The starting design is a nanobody (VHH) directed at a WYL domain-containing protein from Clostridiaceae. Every structure and binding outcome here is a prediction, with no laboratory measurement behind it.

Target sequence: MYPQDYRRPCEVISYYKEGKVYPLKFRFYSVENAAYYVYEVEKIYYVLEEHSNGLTEKTFFVRGKRKRLKERHALYLDPRHKSWWILT

Starting design: EVQLVESGGGVVQPGGSLRLSCAASGFDIFFYRMYWYRQAAGIERELIASIRVGSPPDYVDSVKGRFTISRDNSENTMYLQMNSLRAEDTGLYYCAKNRRPNPRPPLPSSSGIDVWGQGTLVTVSS

Co-folded model of the target and the binder:
Amino acid sequence: MYPQDYRRPCEVISYYKEGKVYPLKFRFYSVENAAYYVYEVEKIYYVLEEHSNGLTEKTFFVRGKRKRLKERHALYLDPRHKSWWILT
Amino acid sequence: EVQLVESGGGVVQPGGSLRLSCAASGFDIFFYRMYWYRQAAGIERELIASIRVGSPPDYVDSVKGRFTISRDNSENTMYLQMNSLRAEDTGLYYCAKNRRPNPRPPLPSSSGIDVWGQGTLVTVSS
């Protein structure tokens, strides 16, 4: 479980195929810039799976595209609440 | 080829500061837990700090409050800011990469390390 100070909530549009999840787009709110940042997932570099207490936590290391910018992000799917987070 | 290159070591008086850099190539540091180790003469390498995305940095007690680990993913470079340096901080400082991407707990031993830098020397003397 990642601490609250090192993750921020995000919203993810995902695609499910054969029991696997694939994030397609995500957005989060930047308090610093007072704006939502919206990304298309251009590439998934790695999917980290960690198993703890009978749960599987998944973190997607992706390249997100926003306008002309390309950024690396870590998208965490919390298995307990089925919620997505950006790790910081 | 996966490489780590440390720089920024030097000679400094007690109470002084240095900033070490660890430039990585051949892999993306964003995916991995990265470490700083140090080695004094005649002693085994000791873990001093580690960093990963999504977690607070980890430090050994002897450097807490004085050292700060950080990284710049766009430059693929990790840093160690060392303040309030003491004679016992003298040694060869290494950056290191974990074999597996981004493991949750930091490892107290070096068994999980697959790549080491060559080290940068820090000397704290009057």

Numbering runs sequentially along each chain and follows no antibody scheme. Residues belong to the binder unless marked as the target's.

All three binding loops meet the target. In CDR1, F30 and F31 cover a strand surface around target Y45 and F61, while D28 pairs with target R72. In CDR2, V53 rests against target F61, L87 and T88, G54 makes a backbone-to-backbone hydrogen bond with target T88, and R52 engages target Y2 and E50. In CDR3, R104 forms salt bridges with target E50 and E57. Each variant is compared with the parent sequence, meaning the best design so far.

Problem: G54 bonds to the backbone of target T88, and P101 lies against target Y46. How does G54->P/P101->S fare?

Solution: It underperforms badly in silico and cannot be placed reliably on the target. Proline restricts the backbone and has no amide hydrogen, which may disrupt CDR2, although the serine could also contribute.

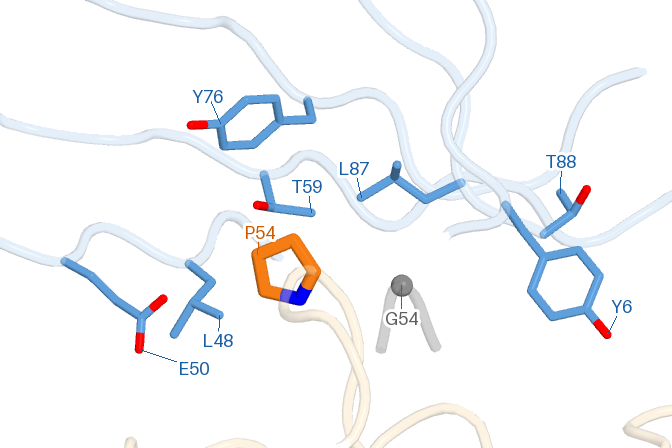
G54->P near target Y6, L87 and T88, with the old residue gray, the new one orange and the target's residues blue. Each close-up shows one of several predicted models, with close polar atoms joined by dashes; the discussion ignores those that don't recur across predictions.

Problem: D28 forms a salt bridge with target R72, and G54 bonds to target T88. What follows from D28->F/G54->L?

Solution: Predicted affinity decreases sharply, and no dependable binding arrangement emerges. Phenylalanine cannot supply the charge pair, and leucine may crowd the spot where the backbones meet.

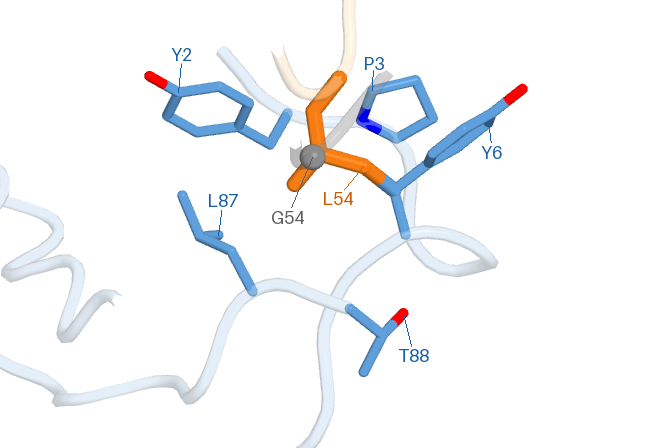
G54->L beside target Y6, L87 and T88.

Problem: P56 touches target Y6, while R104 pairs with target E50 and E57. What does P56->F/R104->W do?

Solution: The variant underperforms in silico. F56 reaches target P3 as well as Y6, and W104 lies against target Y2 and E50, without the salt bridges or the backbone hydrogen bond to target E50. Added aromatic contact apparently fails to repay the loss of charge or of proline's rigidity.

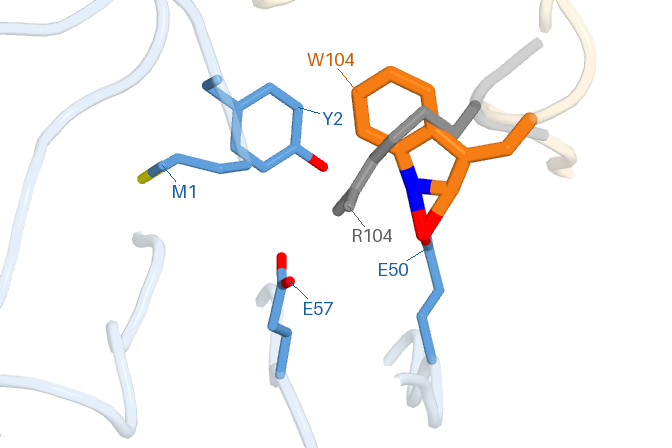
R104->W with target M1, Y2, E50 and E57.

Problem: F31 sits on target Y45 and F61, and P56 on target Y6. How does F31->Y/P56->L compare?

Solution: Predicted affinity decreases. Both positions keep their partners, and Y31 also reaches target R72, so the contacts do not explain the decline.

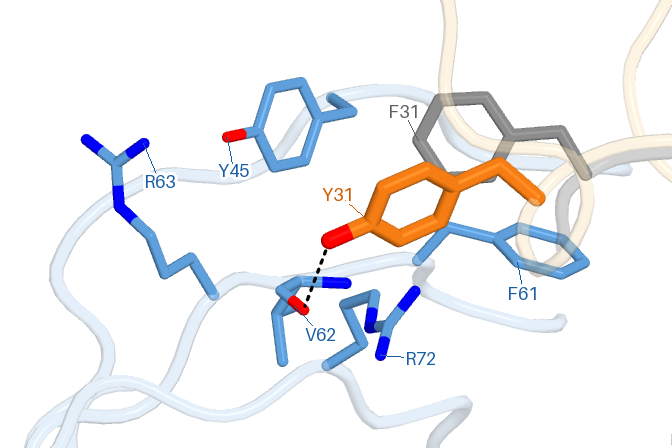
F31->Y among target Y45, F61 and R72.

Problem: P56 rests on target Y6, and P103 only grazes target E50. What is the effect of P56->F/P103->Y?

Solution: This pair underperforms in silico. F56 again adds target P3, while Y103 finds no lasting partner. N102 gains a hydrogen bond to target Y2, and R104 loses its backbone bond to target E50. Removing the prolines may loosen the loops.

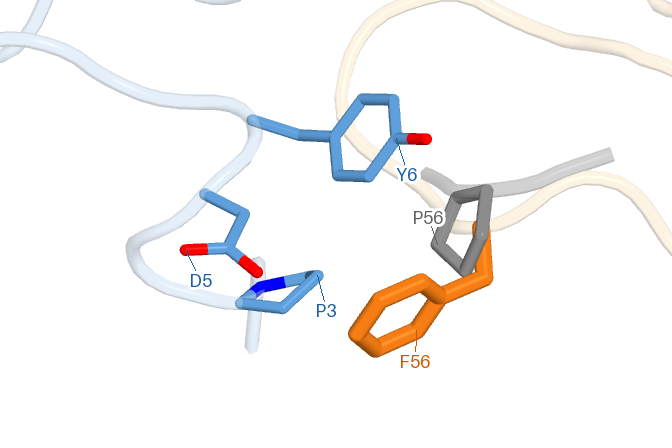
P56->F near target P3, D5 and Y6.

Problem: V53 contacts target F61, L87 and T88, and S55 brushes target Y2, Y6 and T88. What happens with V53->I/S55->G?

Solution: Predicted affinity is essentially unchanged, so the starting design remains the parent sequence. I53 keeps valine's partners and G55 stays peripheral. Hydrogen bonds from R52 to target Y2 and from the R104 backbone to target E50 disappear, perhaps offsetting any benefit of the larger side chain.

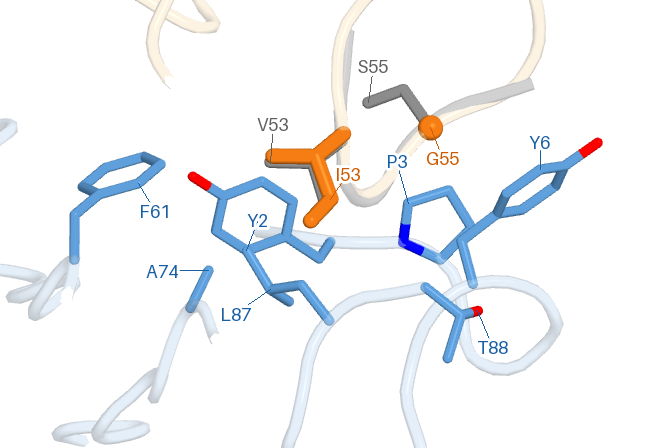
V53->I/S55->G with target Y6, F61, L87 and T88.

Problem: F31 lies against target Y45 and F61, while D58 has no regular target partner. How does F31->I/D58->Y perform?

Solution: It outperforms in silico, and both edits are carried forward. I31 keeps those contacts and adds target Y46. F30 shifts from target A74 to Y45, and V53 picks up target A74. A compact branched residue may fit this aromatic surface better, though an indirect contribution from Y58 is possible.

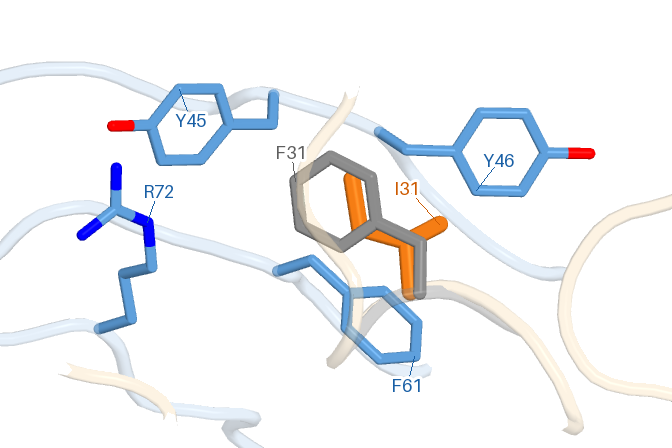
F31->I beside target Y45, Y46 and F61.

Problem: V53 now touches target F61, A74, L87 and T88, and S55 still skims target Y2, Y6 and T88. What does V53->I/S55->G do in this parent sequence?

Solution: Predicted affinity increases, and both edits are kept. I53 holds the same partners, G55 remains marginal, and R104 gains target M1. R52 loses its hydrogen bond to target Y2, while P56 and P57 lose contact with target P3 and Y6, respectively. Since this pair was neutral earlier, its value depends on context: the preceding edits may have positioned CDR2 to use a larger hydrophobic residue or a more flexible turn.

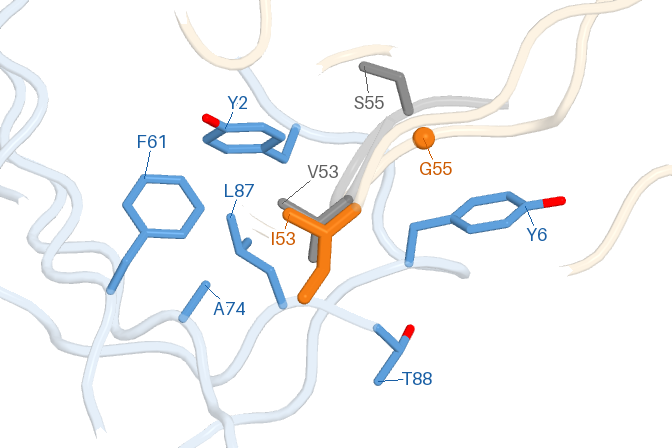
V53->I/S55->G with target F61, A74, L87 and T88.

Problem: G54 bonds to target T88, and P101 meets target Y46. What comes of G54->K/P101->M?

Solution: Predicted affinity decreases steeply, leaving no trustworthy model of the complex. As with proline and leucine, lysine may be incompatible with the close backbone approach at position 54, though methionine's share is unknown.

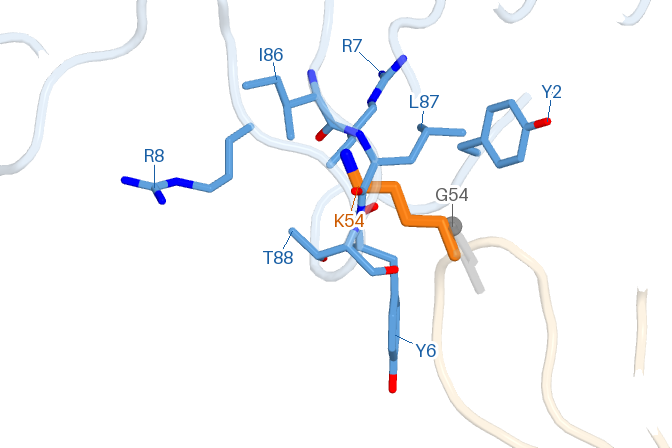
G54->K overlaid on the earlier design's pose, near target Y6, R7, R8 and T88.

Problem: I31 contacts target Y46 and F61, and I53 contacts target F61, A74, L87 and T88. How does I31->L/I53->V fare?

Solution: It underperforms by a wide margin in silico. L31 keeps target F61 but loses Y46, whereas V53 retains all its partners. The N73 backbone gains a hydrogen bond to target R72. Side-chain shape at 31 may matter, but the return to valine could also be costly.

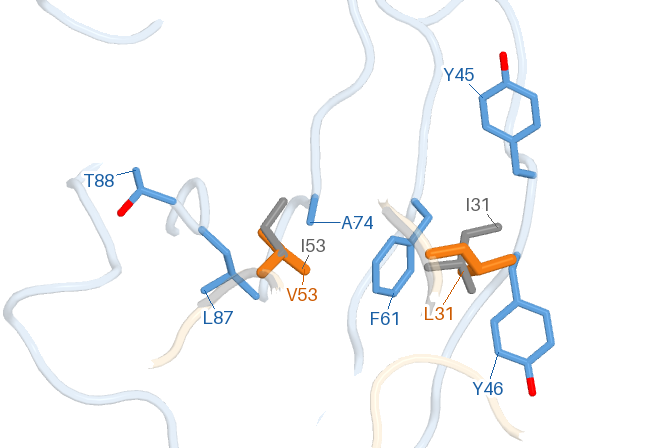
I31->L/I53->V with target Y46, F61, A74 and L87.

Problem: Neither I29 nor S109 touches the target consistently. What does I29->F/S109->D do?

Solution: Predicted affinity decreases greatly. Neither new residue engages the target, and R104 gains contact with target E50. The contacts leave this result unexplained.

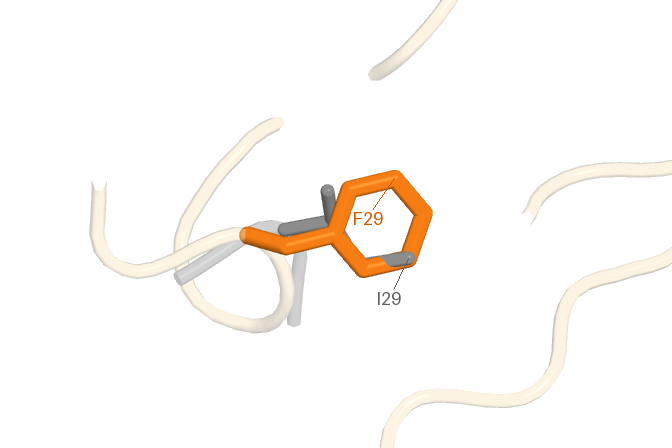
I29->F, with no target residue close enough to draw.

Problem: F30 nestles among target Y45, F61, R72 and H73, and G54 bonds to target T88. What follows from F30->M/G54->R?

Solution: The variant underperforms severely in silico, and its placement is uncertain. Losing the ring at 30, adding bulk at 54, or both could be responsible.

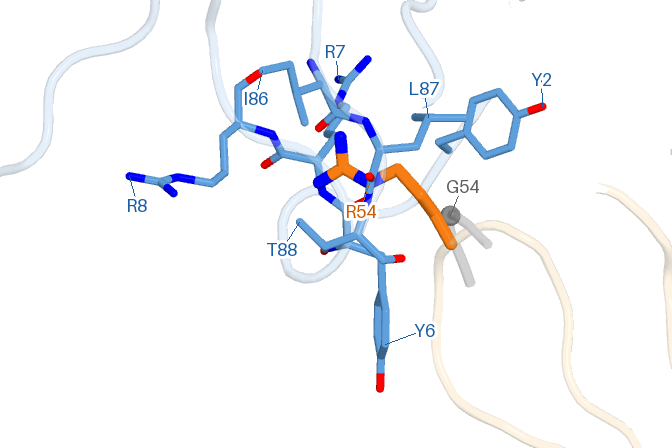
G54->R superimposed on the earlier design's pose, near target Y6, R7, R8 and T88.

Problem: N102 touches target F61, while R104 contacts target M1 and Y2 and pairs with target E50 and E57. How does N102->A/R104->G compare?

Solution: Predicted affinity holds about level, and the parent sequence stays. Neither small residue maintains a target contact, and I53 loses target T88. The salt bridges seem to contribute little overall, perhaps because water competes for these charges.

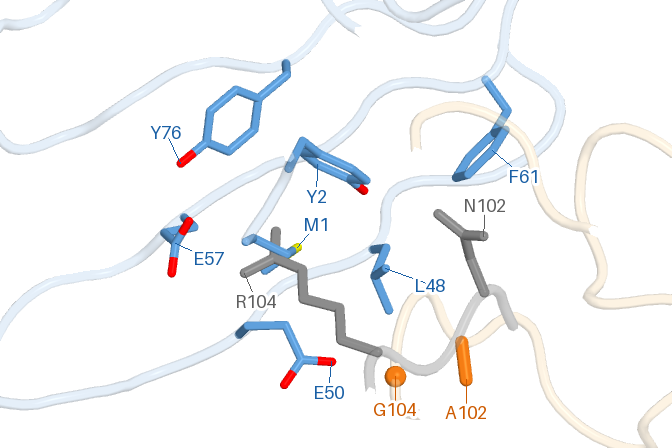
N102->A/R104->G with target M1, Y2, E50, E57 and F61.

Problem: D28 pairs with target R72, and S110 has no persistent partner. What happens with D28->E/S110->D?

Solution: The variant outperforms in silico and becomes the parent sequence. E28 preserves the salt bridge and also leans on target Y45, while D110 makes no lasting contact. Glutamate's extra methylene plausibly provides the reach for both interactions, although the edits are not tested separately.

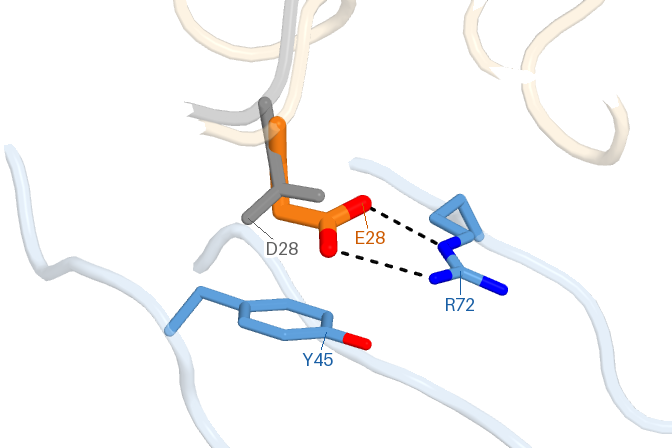
D28->E beside target Y45 and R72.

Problem: F30 contacts target Y45, F61, R72 and H73, and I31 contacts target Y46 and F61. What is the effect of F30->Y/I31->Y?

Solution: Predicted affinity decreases sharply. Y30 retains only target R72 and H73, while Y31 meets target Y45, F61 and R72. E28 loses target Y45, and I53 loses target F61 and A74. The bulkier, more polar pair appears to unsettle packing across both loops.

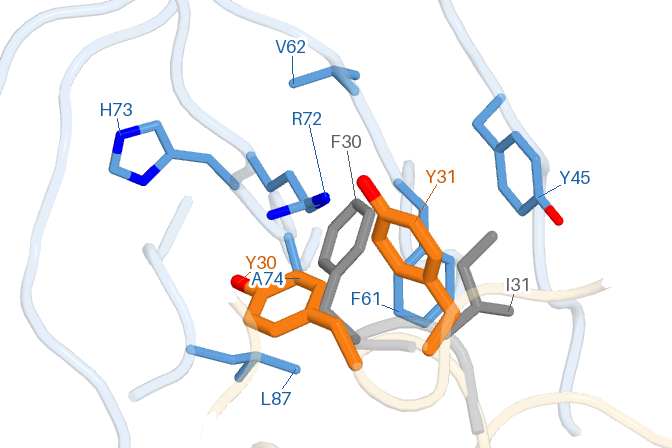
F30->Y/I31->Y among target Y45, F61, R72 and H73.

Problem: N102 hydrogen-bonds to target Y2 and touches target F61, while R104 bonds to the backbone of target M1 and pairs with target E50 and E57. How does N102->V/R104->G perform?

Solution: It roughly matches the parent sequence in silico and is not adopted. V102 rests against target Y2, G104 has no stable partner, and R52 and I53 shed some contacts. Again the arginine looks dispensable, suggesting that lost charge alone does not explain the earlier W104 variant.

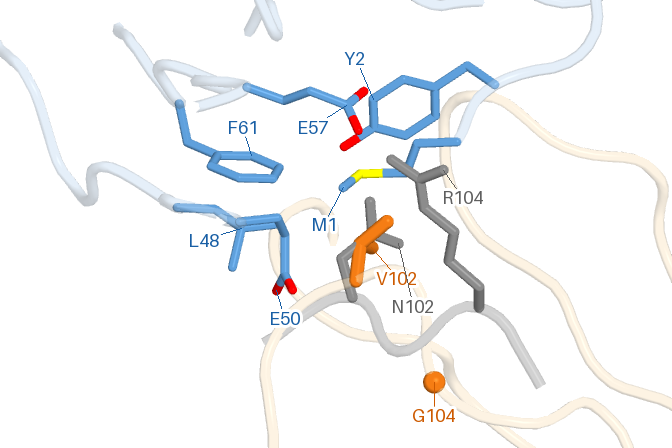
N102->V/R104->G with target M1, Y2, E50 and E57.

Problem: I31 sits on target Y46 and F61, and G55 lightly brushes target Y6 and T88. What comes of I31->K/G55->V?

Solution: Predicted affinity decreases drastically, with no reliable docking position. Lysine may bring an unpaired charge onto the aromatic patch, and valine may strain the CDR2 turn.

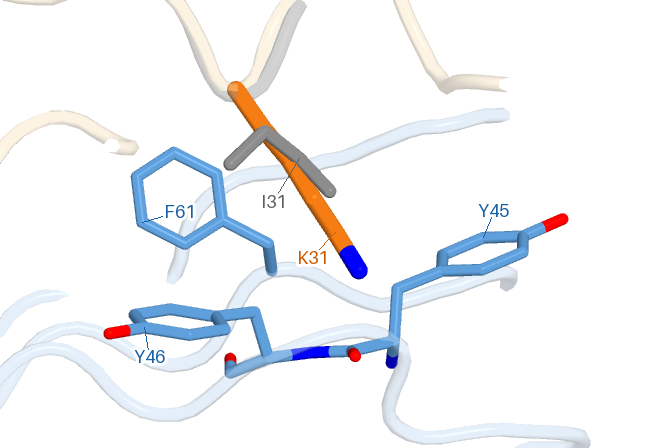
I31->K overlaid on the earlier design's pose, beside target Y45, Y46 and F61.

Problem: F30 meets target Y45, F61, R72 and H73, and G54 bonds to target T88. What does F30->W/G54->T do?

Solution: It underperforms heavily in silico. W30 keeps the same partners, but T54 touches target T88 without the backbone hydrogen bond. I53 loses target A74 and L87, and R52 loses target Y2. These losses suggest that threonine displaces CDR2, without ruling out a cost from tryptophan.

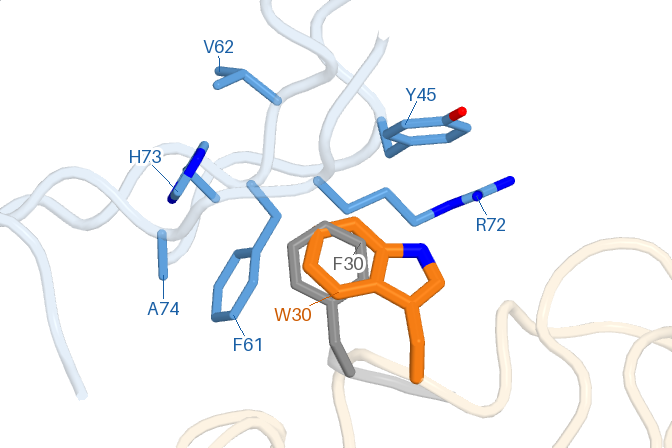
F30->W among target Y45, F61, R72 and H73.

Problem: I29 and S109 both lack a regular target partner. How does I29->F/S109->G fare?

Solution: Predicted affinity decreases. Neither new residue settles on the target. P56 gains target P3, but N102 loses its hydrogen bond to target Y2 and R104 its packing against target M1. Both F29 variants decline, so the ring may reshape CDR1, though both also alter position 109.

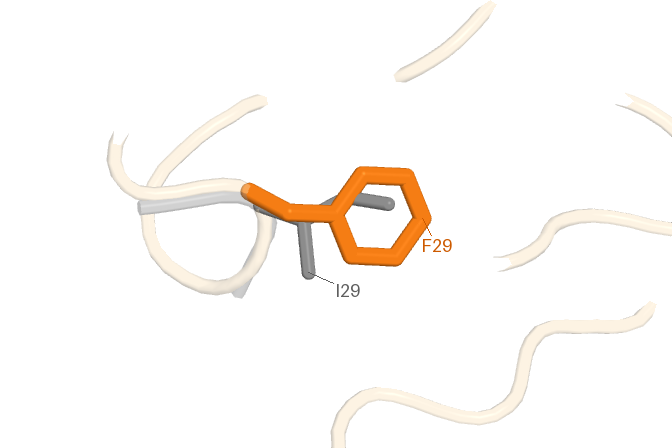
I29->F, with no target residue within drawing range.

The best design overall carries D28->E/F31->I/V53->I/S55->G/D58->Y/S110->D. It far outperforms the starting design in silico, and its interface is modelled with confidence.

Final design: EVQLVESGGGVVQPGGSLRLSCAASGFEIFIYRMYWYRQAAGIERELIASIRIGGPPYYVDSVKGRFTISRDNSENTMYLQMNSLRAEDTGLYYCAKNRRPNPRPPLPSDSGIDVWGQGTLVTVSS

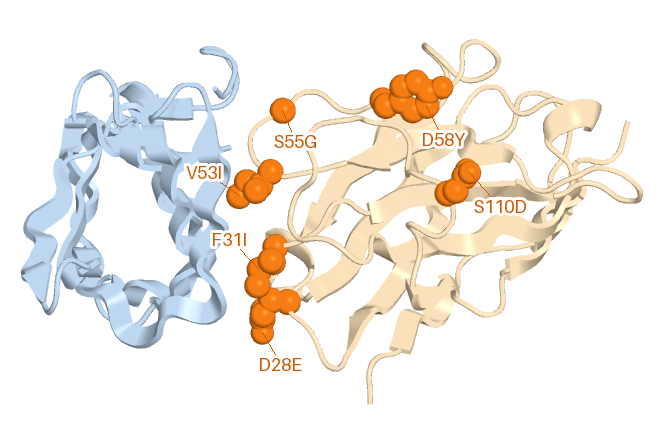
The whole final complex, with the target pale blue, the binder pale orange and side chains that differ from the start as orange spheres.

For this target, the predictions favor closely fitted hydrophobic side chains around target F61: phenylalanine at binder position 30, isoleucine at 31 reaching target Y46, and isoleucine at 53 against target A74 and L87. At the edges, they favor glutamate at 28 for target R72 and Y45, and glycine at 54 for the backbone bond to target T88, followed by glycine at 55 and proline at 56. The polar contacts of N102 and R104 appear replaceable, and Y58 and D110 have no demonstrated role of their own.

Because every edit comes paired with another, the cautions are inferences too. The predictions argue most consistently against replacing G54. They also disfavor replacing F30 or P56, putting tyrosine, leucine or lysine at 31, and placing phenylalanine at 29.